Student: The target is a YceI family protein from Leptospira: MKYFALLFLISGITFTSAIRSESKRWTVNSGKVYFKSESSLETITGEGMTVSGWVDGKSKQIYIEVNLKDLKTPNRLQTSHLHDNYLETGLYPLAIFSGSVSEIKEQGEVKATGSLELHGKKKENVSLTGNLKKDSGSLELLSYFTIKLEDYNIQVPQLLIMKINPEIQVKVKLSLISE
The starting antibody Fv, numbered sequentially along each chain, is: VH: QVQLVQSGAEVKKPGSSVKVSCKASGGSIINLVISWVRQAPGQGLEWMGWIFLLEGATNYAQKFQGRVIITADESSNTAYMELNSLKSEDTAVYYCAKSNIPPGSTSPKSIQLEFEIWGQGTMVTVSS VL: DIVLTQTPLSLPVSLGDQASISCRSSQSLVNDFGDEVLHWYLQKPGQSPKLLIYKADWRESGVPDRFSGSGSGTDFTLKISRVEAEDLGVYFCSQDLNDPIATFGAGTKLELK

A model of the two together, with the target as the first chain:
């Protein structure tokens, strides 16, 4: 009786935590991409919803693919220029980020380092950060970053150079599910 | 992990100035956005301004414009808030706090003022 | 300027209760990226504020999942599914829609009956 009570007290103070999600592969279930050019003369916003890819918790590899053909702005003419003149989505329909990630926690910061291919140009050594939260069996990712149009050979016509900020603010929101 | 440690409590006379320091560790202050927020005894929170040292940009709440100067020093990894022409109603706890700017951004307009990390606070008492 | 109105100002509870706190904005808090730029903090007696929820419904790292945020536009709610003793204190909402500059609600004191 006395020894059983002592064993209960000793065993009752030890806790083990299990590290999960590190060994899981997470697949993009849905995604949203937002972009904003914010100049002194004009703010231009846009969005797209066709995002696919995966993050592998074991290998720490990431591959994210954005189909740029559904990108839109509130103005139909701006949307046509976006596709035909800036991104040239008929020739370069995809933006692709691939690389490696930090440890994936079900809540908290995650970092990624890799390459971003956009407009047929691949930029190496791109570092991104994001935040993860768990939501009913899925993992939500939110990431903000900036791209420079010149890094991807995206030209701004001289007539528009005062209306378009060449530093484009980007927001990415992903829903990820485990395989 | 960024941490913010503030200078000690101060007692000041009306009409004088106070300069509170906020030392960062675990990250370089040049890459941080540091805000100052105060709280009078028994009162709510009041944002005073921010500094983004990388771009040399500051912004101040209208109420404090002309009385507050927010600076930062990269070599000491320290932000400062100076409040001039002190009045008894400036008696408060003064906090520094870190918020966000997206990677690669040089635009102050992309600053996000969710305050992730707070200093311990500095009590400033202005006796009249 | 954007005014945040919190209700109630005081919320007496028993441990284990569900708690719900409202924050209403004088104007929509949706920014150009479609973010709801409304954030929640807890301040315990004698302590600095601590970020709980950002952008309406994102839990900050280390915040227990019994805390949840919801709402859109002008009306926002913080919920605690099961109040624990460590949850007692004053809750503040904040916003940073324009410029940015920040404003705070007046606070809601969560206290034992």
């Amino acid at each position: 009786m006395k020894y059983f009570a002592l064993l209960f007290l000793i065993s009752g103070i030890t806790f083990t935590s299990a590290i999960r999600s590190e060994s899981k592969r997470w697949t993009v279930n849905s995604g949203k991409v937002y972009f904003k050019s914010e100049s002194s003369l004009e703010t231009i916003t846009g969005e797209g919803m066709t995002v696919s890819g995966w993050v592998d918790g074991k290998s720490k590899q990431i591959y994210i693919e954005v189909n740029l053909k559904d990108l839109k702005t509130p103005n139909r003419l701006q949307t046509s220029h976006l596709h035909d003149n800036y991104l040239e989505t008929g020739l370069y329909p995809l933006a692709i980020f691939s690389g490696s990630v930090s440890e994936i926690k079900e809540q908290g910061e995650v970092k990624a380092t890799g390459s971003l291919e956009l407009h047929g140009k691949k930029k190496e050594n791109v570092s991104l950060t994001g935040n993860l939260k768990k939501d009913s069996g899925s993992l939500e990712l939110l990431s903000y970053f900036t791209i420079k149009l010149e890094d991807y050979n995206i030209q701004v016509p001289q007539l528009l150079i005062m209306k378009i900020n060449p530093e484009i603010q980007v927001k990415v929101k992903l829903s990820l599910i485990s395989e | 992990q960024v941490q913010l440690v503030q200078s000690g409590a101060e007692v000041k006379k009306p009409g004088s100035s106070v300069k509170v320091s906020c030392k960062a560790s675990g990250g370089s202050i040049i890459n941080l956005v540091i805000s100052w927020v105060r709280q009078a005894p028994g009162q709510g929170l009041e944002w005073m301004g921010w500094i983004f040292l990388l771009e040399g940009a500051t912004n101040y709440a209208q109420k404090f414009q002309g009385r507050v100067i927010i600076t930062a020093d990269e070599s000491s990894n320290t932000a400062y808030m100076e409040l001039n022409s002190l009045k008894s109603e400036d008696t408060a706890v003064y906090y520094c706090a870190k918020s966000n700017i997206p990677p690669g951004s040089t635009s102050p307009k992309s600053i996000q003022l969710e305050f992730e990390i707070w200093g311990q606070g500095t009590m400033v008492t202005v006796s009249s | 300027d954007i005014v945040l109105t919190q209700t109630p100002l005081s919320l007496p509870v028993s441990l284990g209760d569900q708690a719900s706190i409202s924050c209403r904005s004088s104007q929509s808090l949706v920014n150009d990226f479609g973010d709801e730029v409304l954030h929640w903090y807890l301040q315990k007696p004698g302590q600095s504020p601590k970020l709980l929820i950002y952008k309406a419904d994102w839990r900050e790292s280390g915040v227990p999942d019994r805390f949840s945020g919801s709402g859109s536009g002008t009306d926002f709610t913080l919920k605690i599914s099961r109040v624990e003793a460590e949850d007692l204190g004053v809750y503040f909402c904040s916003q940073d829609l324009n410029d940015p500059i920040a404003t705070f609600g007046a606070g809601t004191k969560l206290e034992l009956k």

Tutor: All structures and binding effects here are computed, and none has been tested experimentally.

Student: The first mutant changes H:Glu116 to Ala, L:Asp32 to Ser and L:Glu60 to His. H:Glu116 has no steady contact, L:Asp32 lies against target Lys36 near Glu38, and L:Glu60 hydrogen-bonds through its backbone to Gln107. True or false: affinity rises.

Tutor: False; predicted affinity falls sharply. No reliable pose emerges, so contacts cannot explain why.

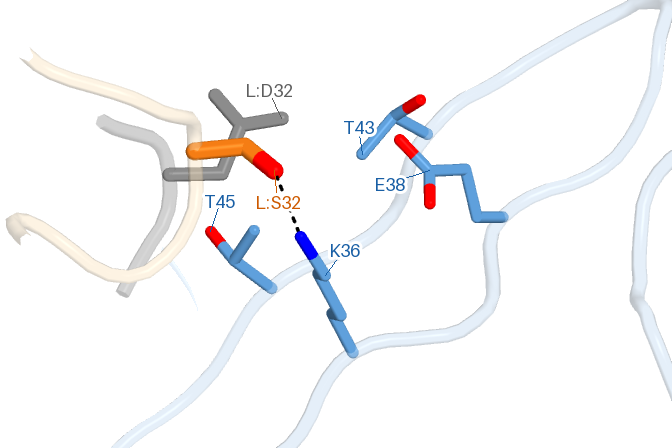
L:Asp32 to Ser near Lys36 and Glu38, with the old side chain gray, the new orange and target residues blue. In every panel, a dashed line is a polar contact in that particular model; a bond that most other predictions lack is treated as absent in the text.

Student: Do H:Pro103 to Glu, L:Asp35 to Thr and L:Arg59 to Leu improve affinity? The proline touches Thr129 and pairs backbones with Thr146, the aspartate bonds to Tyr144 and Lys171, and the arginine grazes Gln107.

Tutor: No, predicted affinity drops steeply, and the placement is uncertain. Losing the Lys171 salt bridge may contribute.

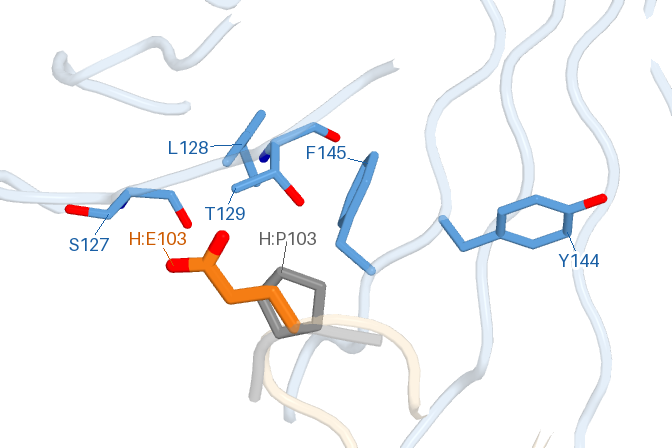
H:Pro103 to Glu, overlaid on the earlier pose near Thr129.

Student: With H:Ser110 to Asn, L:Phe33 to Val, L:Gly34 to Arg and L:Ser61 to Ile, does binding tighten or loosen? H:Ser110 touches Gln169, and L:Phe33 nestles among Tyr34, Phe35, Lys36, Tyr144 and Gln169 through Lys171. L:Gly34 brushes Lys171, and L:Ser61 brushes Gln107 and Gly108.

Tutor: It loosens greatly in the model, without a dependable pose. Valine may underfill the ring's space, and arginine may repel nearby lysines.

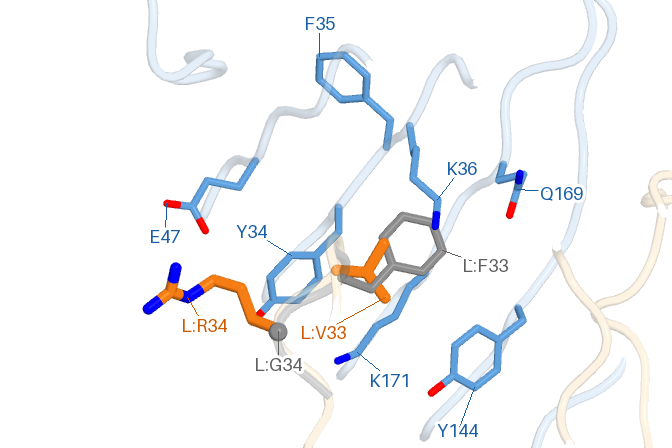
L:Phe33 to Val and L:Gly34 to Arg, overlaid on the earlier pose near Tyr34 and Lys171.

Student: Do H:Gly104 to His, L:Phe33 to Gln, L:Asp57 to Gln and L:Arg59 to Tyr weaken or strengthen the grip? The glycine skims Thr146, the aspartate salt-bridges Lys133, and the others sit as before.

Tutor: They weaken the predicted grip severely, leaving no trustworthy pose. Losing L:Phe33 is again a suspect, though not isolated.

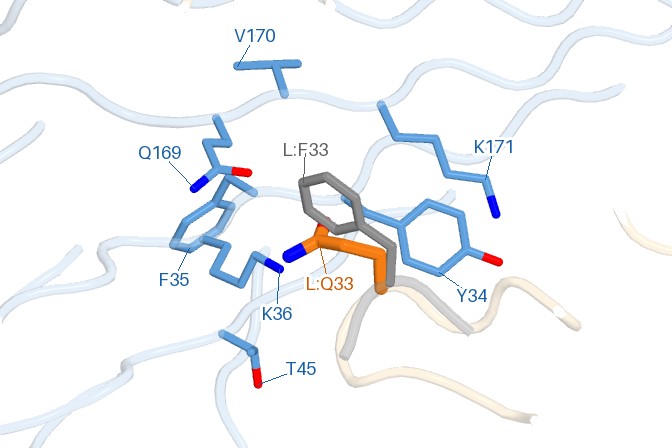
L:Phe33 to Gln, overlaid on the earlier pose near Tyr34 and Lys36.

Student: True or false: H:Ser110 to Leu, beside Gln169, and L:Arg59 to His, at the fringe of Gln107, boost affinity.

Tutor: False; predicted affinity stays level, so the start remains the working design. Leucine still touches Gln169 and histidine rests on Gln107. Gains around H:Pro103 may offset lost packing on Glu38 and Lys171.

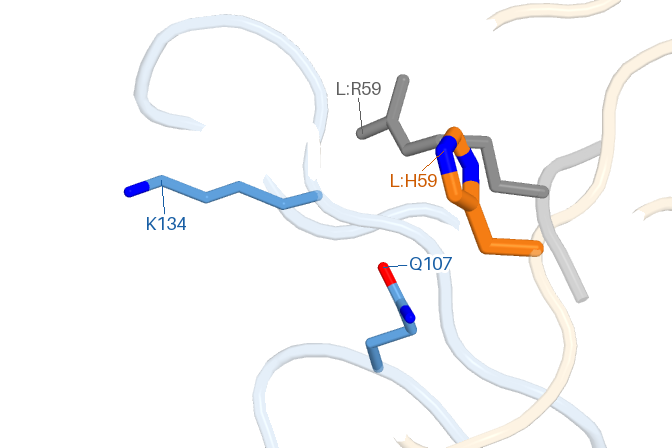
L:Arg59 to His beside Gln107.

Student: Does affinity improve with H:Asn100 to Phe and L:Asp57 to Ser? The asparagine has no steady partner, while the aspartate pairs with Lys133.

Tutor: Yes, predicted affinity improves, and this becomes the working design. H:Phe100 packs against Tyr144, L:Ser57 hydrogen-bonds to Lys133, and H:Gly104 and H:Ser105 gain backbone bonds to Thr146. Aromatic packing plausibly helps, but the mutations' effects cannot be separated.

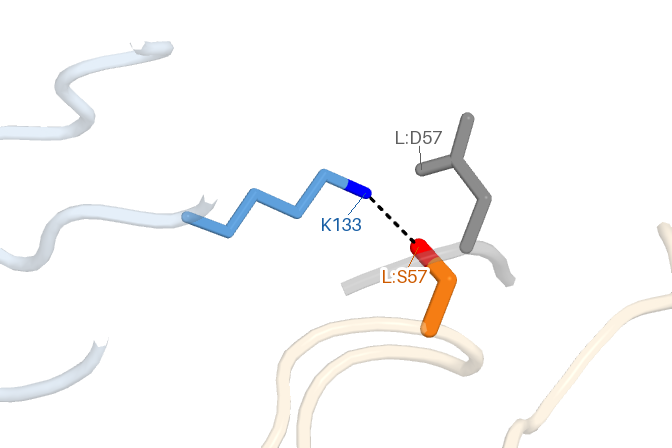
L:Asp57 to Ser beside Lys133.

Student: H:Gly104 now bonds to Thr146, L:Tyr54 to Asn131 and L:Arg59 to Gln107. Do H:Gly104 to His, L:Tyr54 to Thr and L:Arg59 to Trp tighten or loosen binding?

Tutor: Seemingly neither, by prediction, so the working design stands. Histidine reaches Val126 and Ser127, and tryptophan lies against Gln107 and Lys133. Threonine loses Asn131, perhaps cancelling those gains.

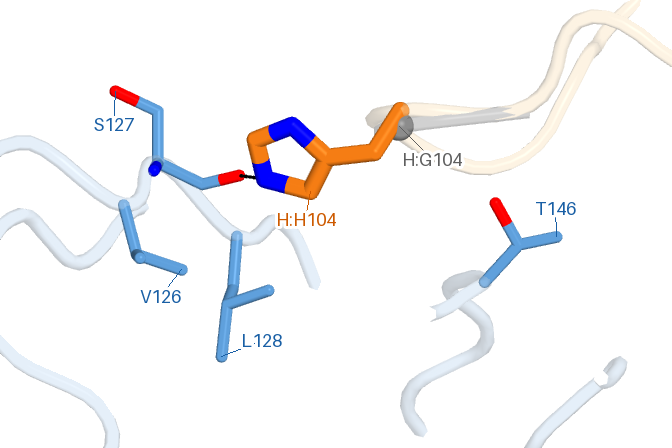
H:Gly104 to His near Val126, Ser127 and Thr146.

Student: What do H:Gln112 to Glu, H:Glu116 to Asp and L:Ser57 to Asp do to the grip? The glutamine grazes Tyr144, the glutamate has no steady contact, and the serine bonds to Lys133.

Tutor: They weaken it greatly in the model. The Lys133 salt bridge returns, but H:Pro103 leaves Leu128 and Thr129, and H:Ser105 loses its Glu167 bond. The heavy-chain mutations may disturb CDR-H3 indirectly.

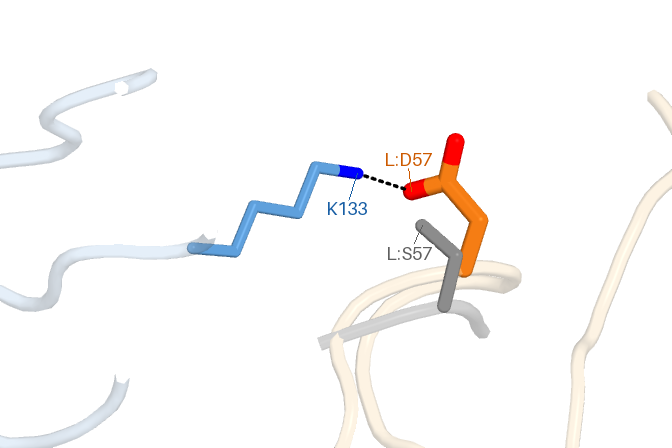
L:Ser57 to Asp beside Lys133.

Student: True or false: L:Gly34 to Glu, where glycine only brushes Lys171, raises affinity.

Tutor: True, predicted affinity rises, and the mutation is kept. Glutamate salt-bridges Lys32, and both packs against and hydrogen-bonds to target Tyr34. These contacts apparently outweigh the like charge of nearby Glu47.

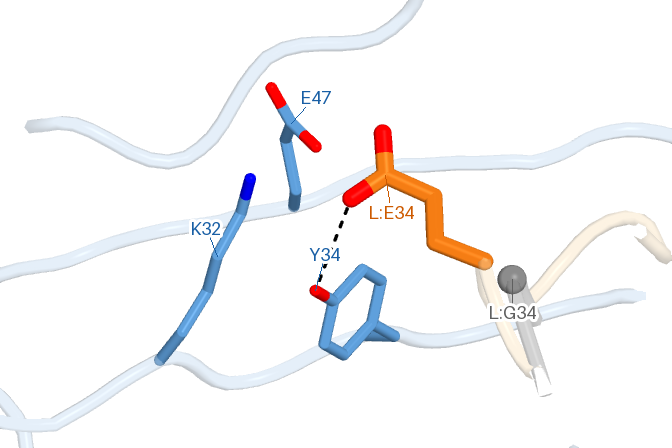
L:Gly34 to Glu among Lys32, Tyr34 and Glu47.

Student: Do H:Pro103 to Thr, H:Lys109 to Tyr and H:Ser110 to Ala improve affinity? The old residues touch Thr129 and Thr146, Glu38, and Gln169, respectively.

Tutor: Yes, computed affinity improves, and all are carried forward. Tyrosine covers Glu38 and Ser39 and bonds to the Ser40 backbone, alanine keeps Gln169, and threonine only skims Ser127 and Thr129. The ring's broader contact may compensate for lost backbone bonds to Thr146.

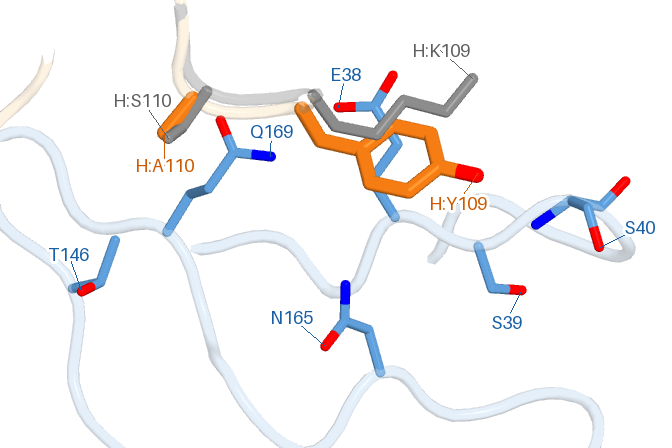
H:Lys109 to Tyr and H:Ser110 to Ala near Glu38, Ser40 and Gln169.

Student: With H:Tyr109 to Leu, L:Asp32 to Glu and L:Phe33 to Tyr, is binding tighter or looser? H:Tyr109 spans Glu38 to Ser40, L:Asp32 salt-bridges Lys36 and touches Thr45, and L:Phe33 occupies its pocket.

Tutor: Far looser, the model suggests. Glutamate keeps the salt bridge, but leucine retains only Glu38, and L:Tyr33 loses Phe35, Tyr144, Gln169 and Val170. Its hydroxyl may fit poorly there, though the leucine could also be responsible.

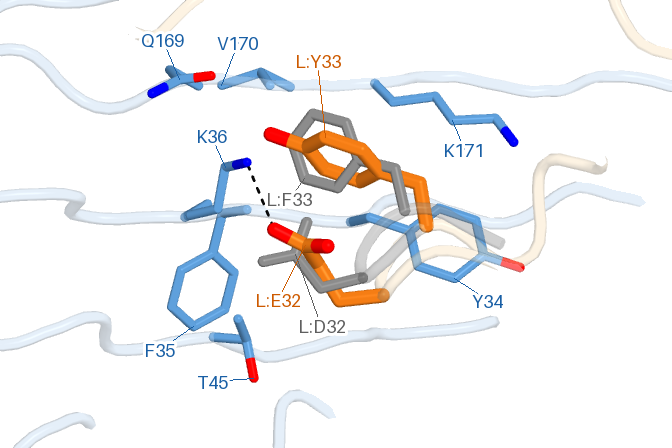
L:Phe33 to Tyr and L:Asp32 to Glu near Tyr34, Lys36 and Thr45.

Student: Do H:Ile101 to Leu, H:Glu114 to Tyr, L:Tyr54 to Phe and L:Pro100 to Lys weaken or strengthen the grip? Only L:Tyr54 has a steady contact, a hydrogen bond to Asn131.

Tutor: They strengthen the predicted grip, giving a new working design. L:Phe54 packs against Asn131, L:Lys100 grazes Glu38, and the heavy-chain replacements make no steady contact. Elsewhere, L:Lys55 bonds to Tyr144 and L:Ser61 to the Glu109 backbone, so the benefit may be indirect.

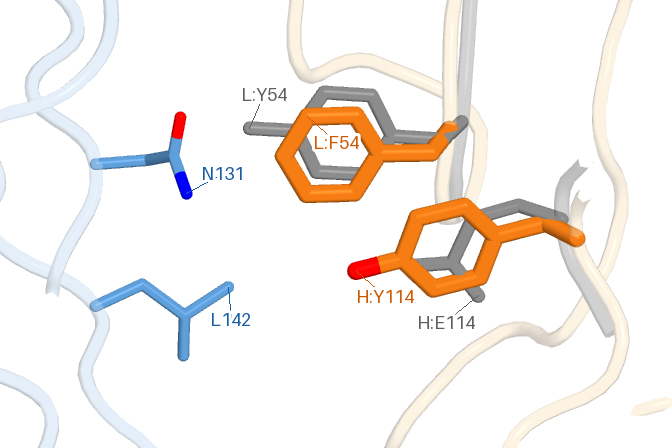
L:Tyr54 to Phe and H:Glu114 to Tyr, shown with Asn131 and Leu142.

Student: True or false: H:Tyr109 to Phe boosts affinity. The tyrosine covers Glu38 and Ser39 and bonds to Ser40 and Gln169.

Tutor: False; predicted affinity holds steady, and tyrosine stays. Phenylalanine keeps the packing and its backbone bond to Gln169 but loses Ser40. The hydroxyl seems dispensable, although a new salt bridge from L:Lys100 to Glu38 may compensate.

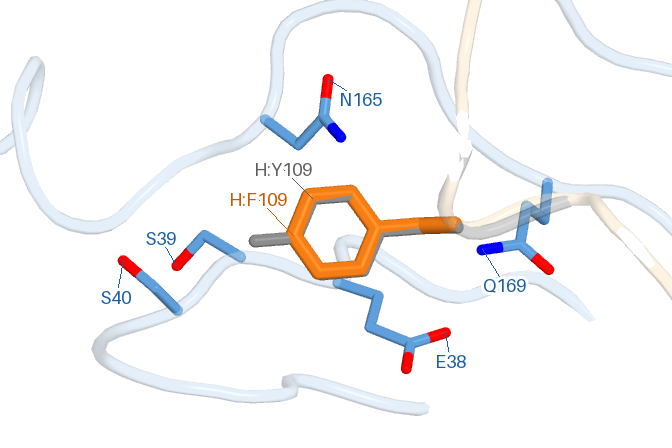
H:Tyr109 to Phe near Glu38, Ser39 and Ser40.

Student: Do H:Ser107 to Glu, L:Asp32 to Tyr, L:Phe33 to Leu and L:Ser61 to Asn improve affinity? The old residues engage Glu167, Lys36 and Thr45, the pocket beside Tyr34, and Glu109, respectively.

Tutor: No, predicted affinity drops. H:Glu107 brings like charge close to Glu167, L:Tyr32 reaches Thr43 but forfeits the salt bridge, L:Leu33 keeps only Lys171, and L:Asn61 loses the Glu109 bond. These costs probably outweigh regained backbone bonds to Thr146.

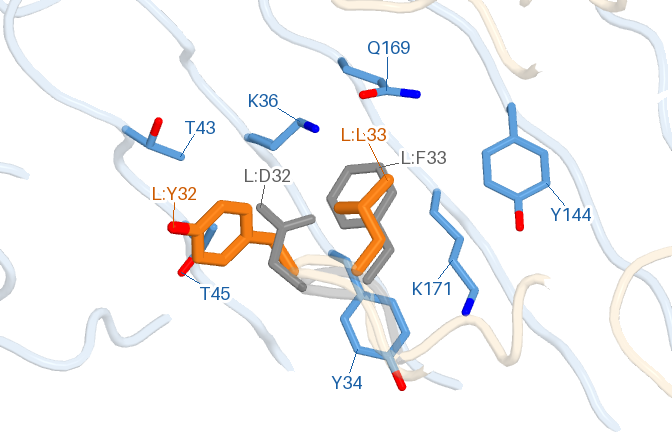
L:Phe33 to Leu and L:Asp32 to Tyr near Lys36, Thr43 and Lys171.

Student: Which design is best overall?

Tutor: The mutant that introduced L:Phe54 and L:Lys100, with a confident pose and far better predicted binding than the start: VH: QVQLVQSGAEVKKPGSSVKVSCKASGGSIINLVISWVRQAPGQGLEWMGWIFLLEGATNYAQKFQGRVIITADESSNTAYMELNSLKSEDTAVYYCAKSFLPTGSTSPYAIQLYFEIWGQGTMVTVSS VL: DIVLTQTPLSLPVSLGDQASISCRSSQSLVNDFEDEVLHWYLQKPGQSPKLLIFKASWRESGVPDRFSGSGSGTDFTLKISRVEAEDLGVYFCSQDLNDKIATFGAGTKLELK

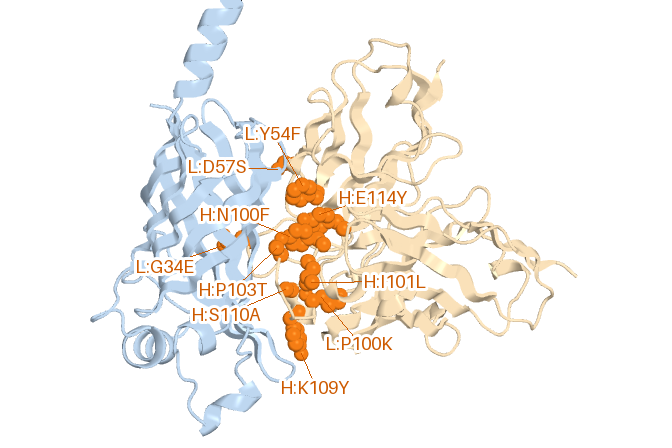
The final complex, with the target pale blue, the binder pale orange and side chains differing from the start as orange spheres.

Student: What does this target want from a binder?

Tutor: The predictions favor Phe at L:33, between Tyr34, Tyr144 and Lys171, flanked by acids: L:Asp32 for Lys36, L:Glu34 for Lys32 and L:Asp35 for Lys171. Only L:Glu34 shows its benefit in isolation.

In CDR-H3, they favor H:Phe100 against Tyr144, Tyr or Phe at H:109 over Glu38 and Ser39, and small polar residues at H:105 to H:107 beside Glu167. In CDR-L2, the best design has L:Ser57 bonding to Lys133 and L:Trp58, never varied, against Asn131 to Lys133 and Glu140 to Leu142.

They argue against replacing L:Phe33, altering H:Glu116 or placing an acid beside Glu167, although each warning comes from combined mutations.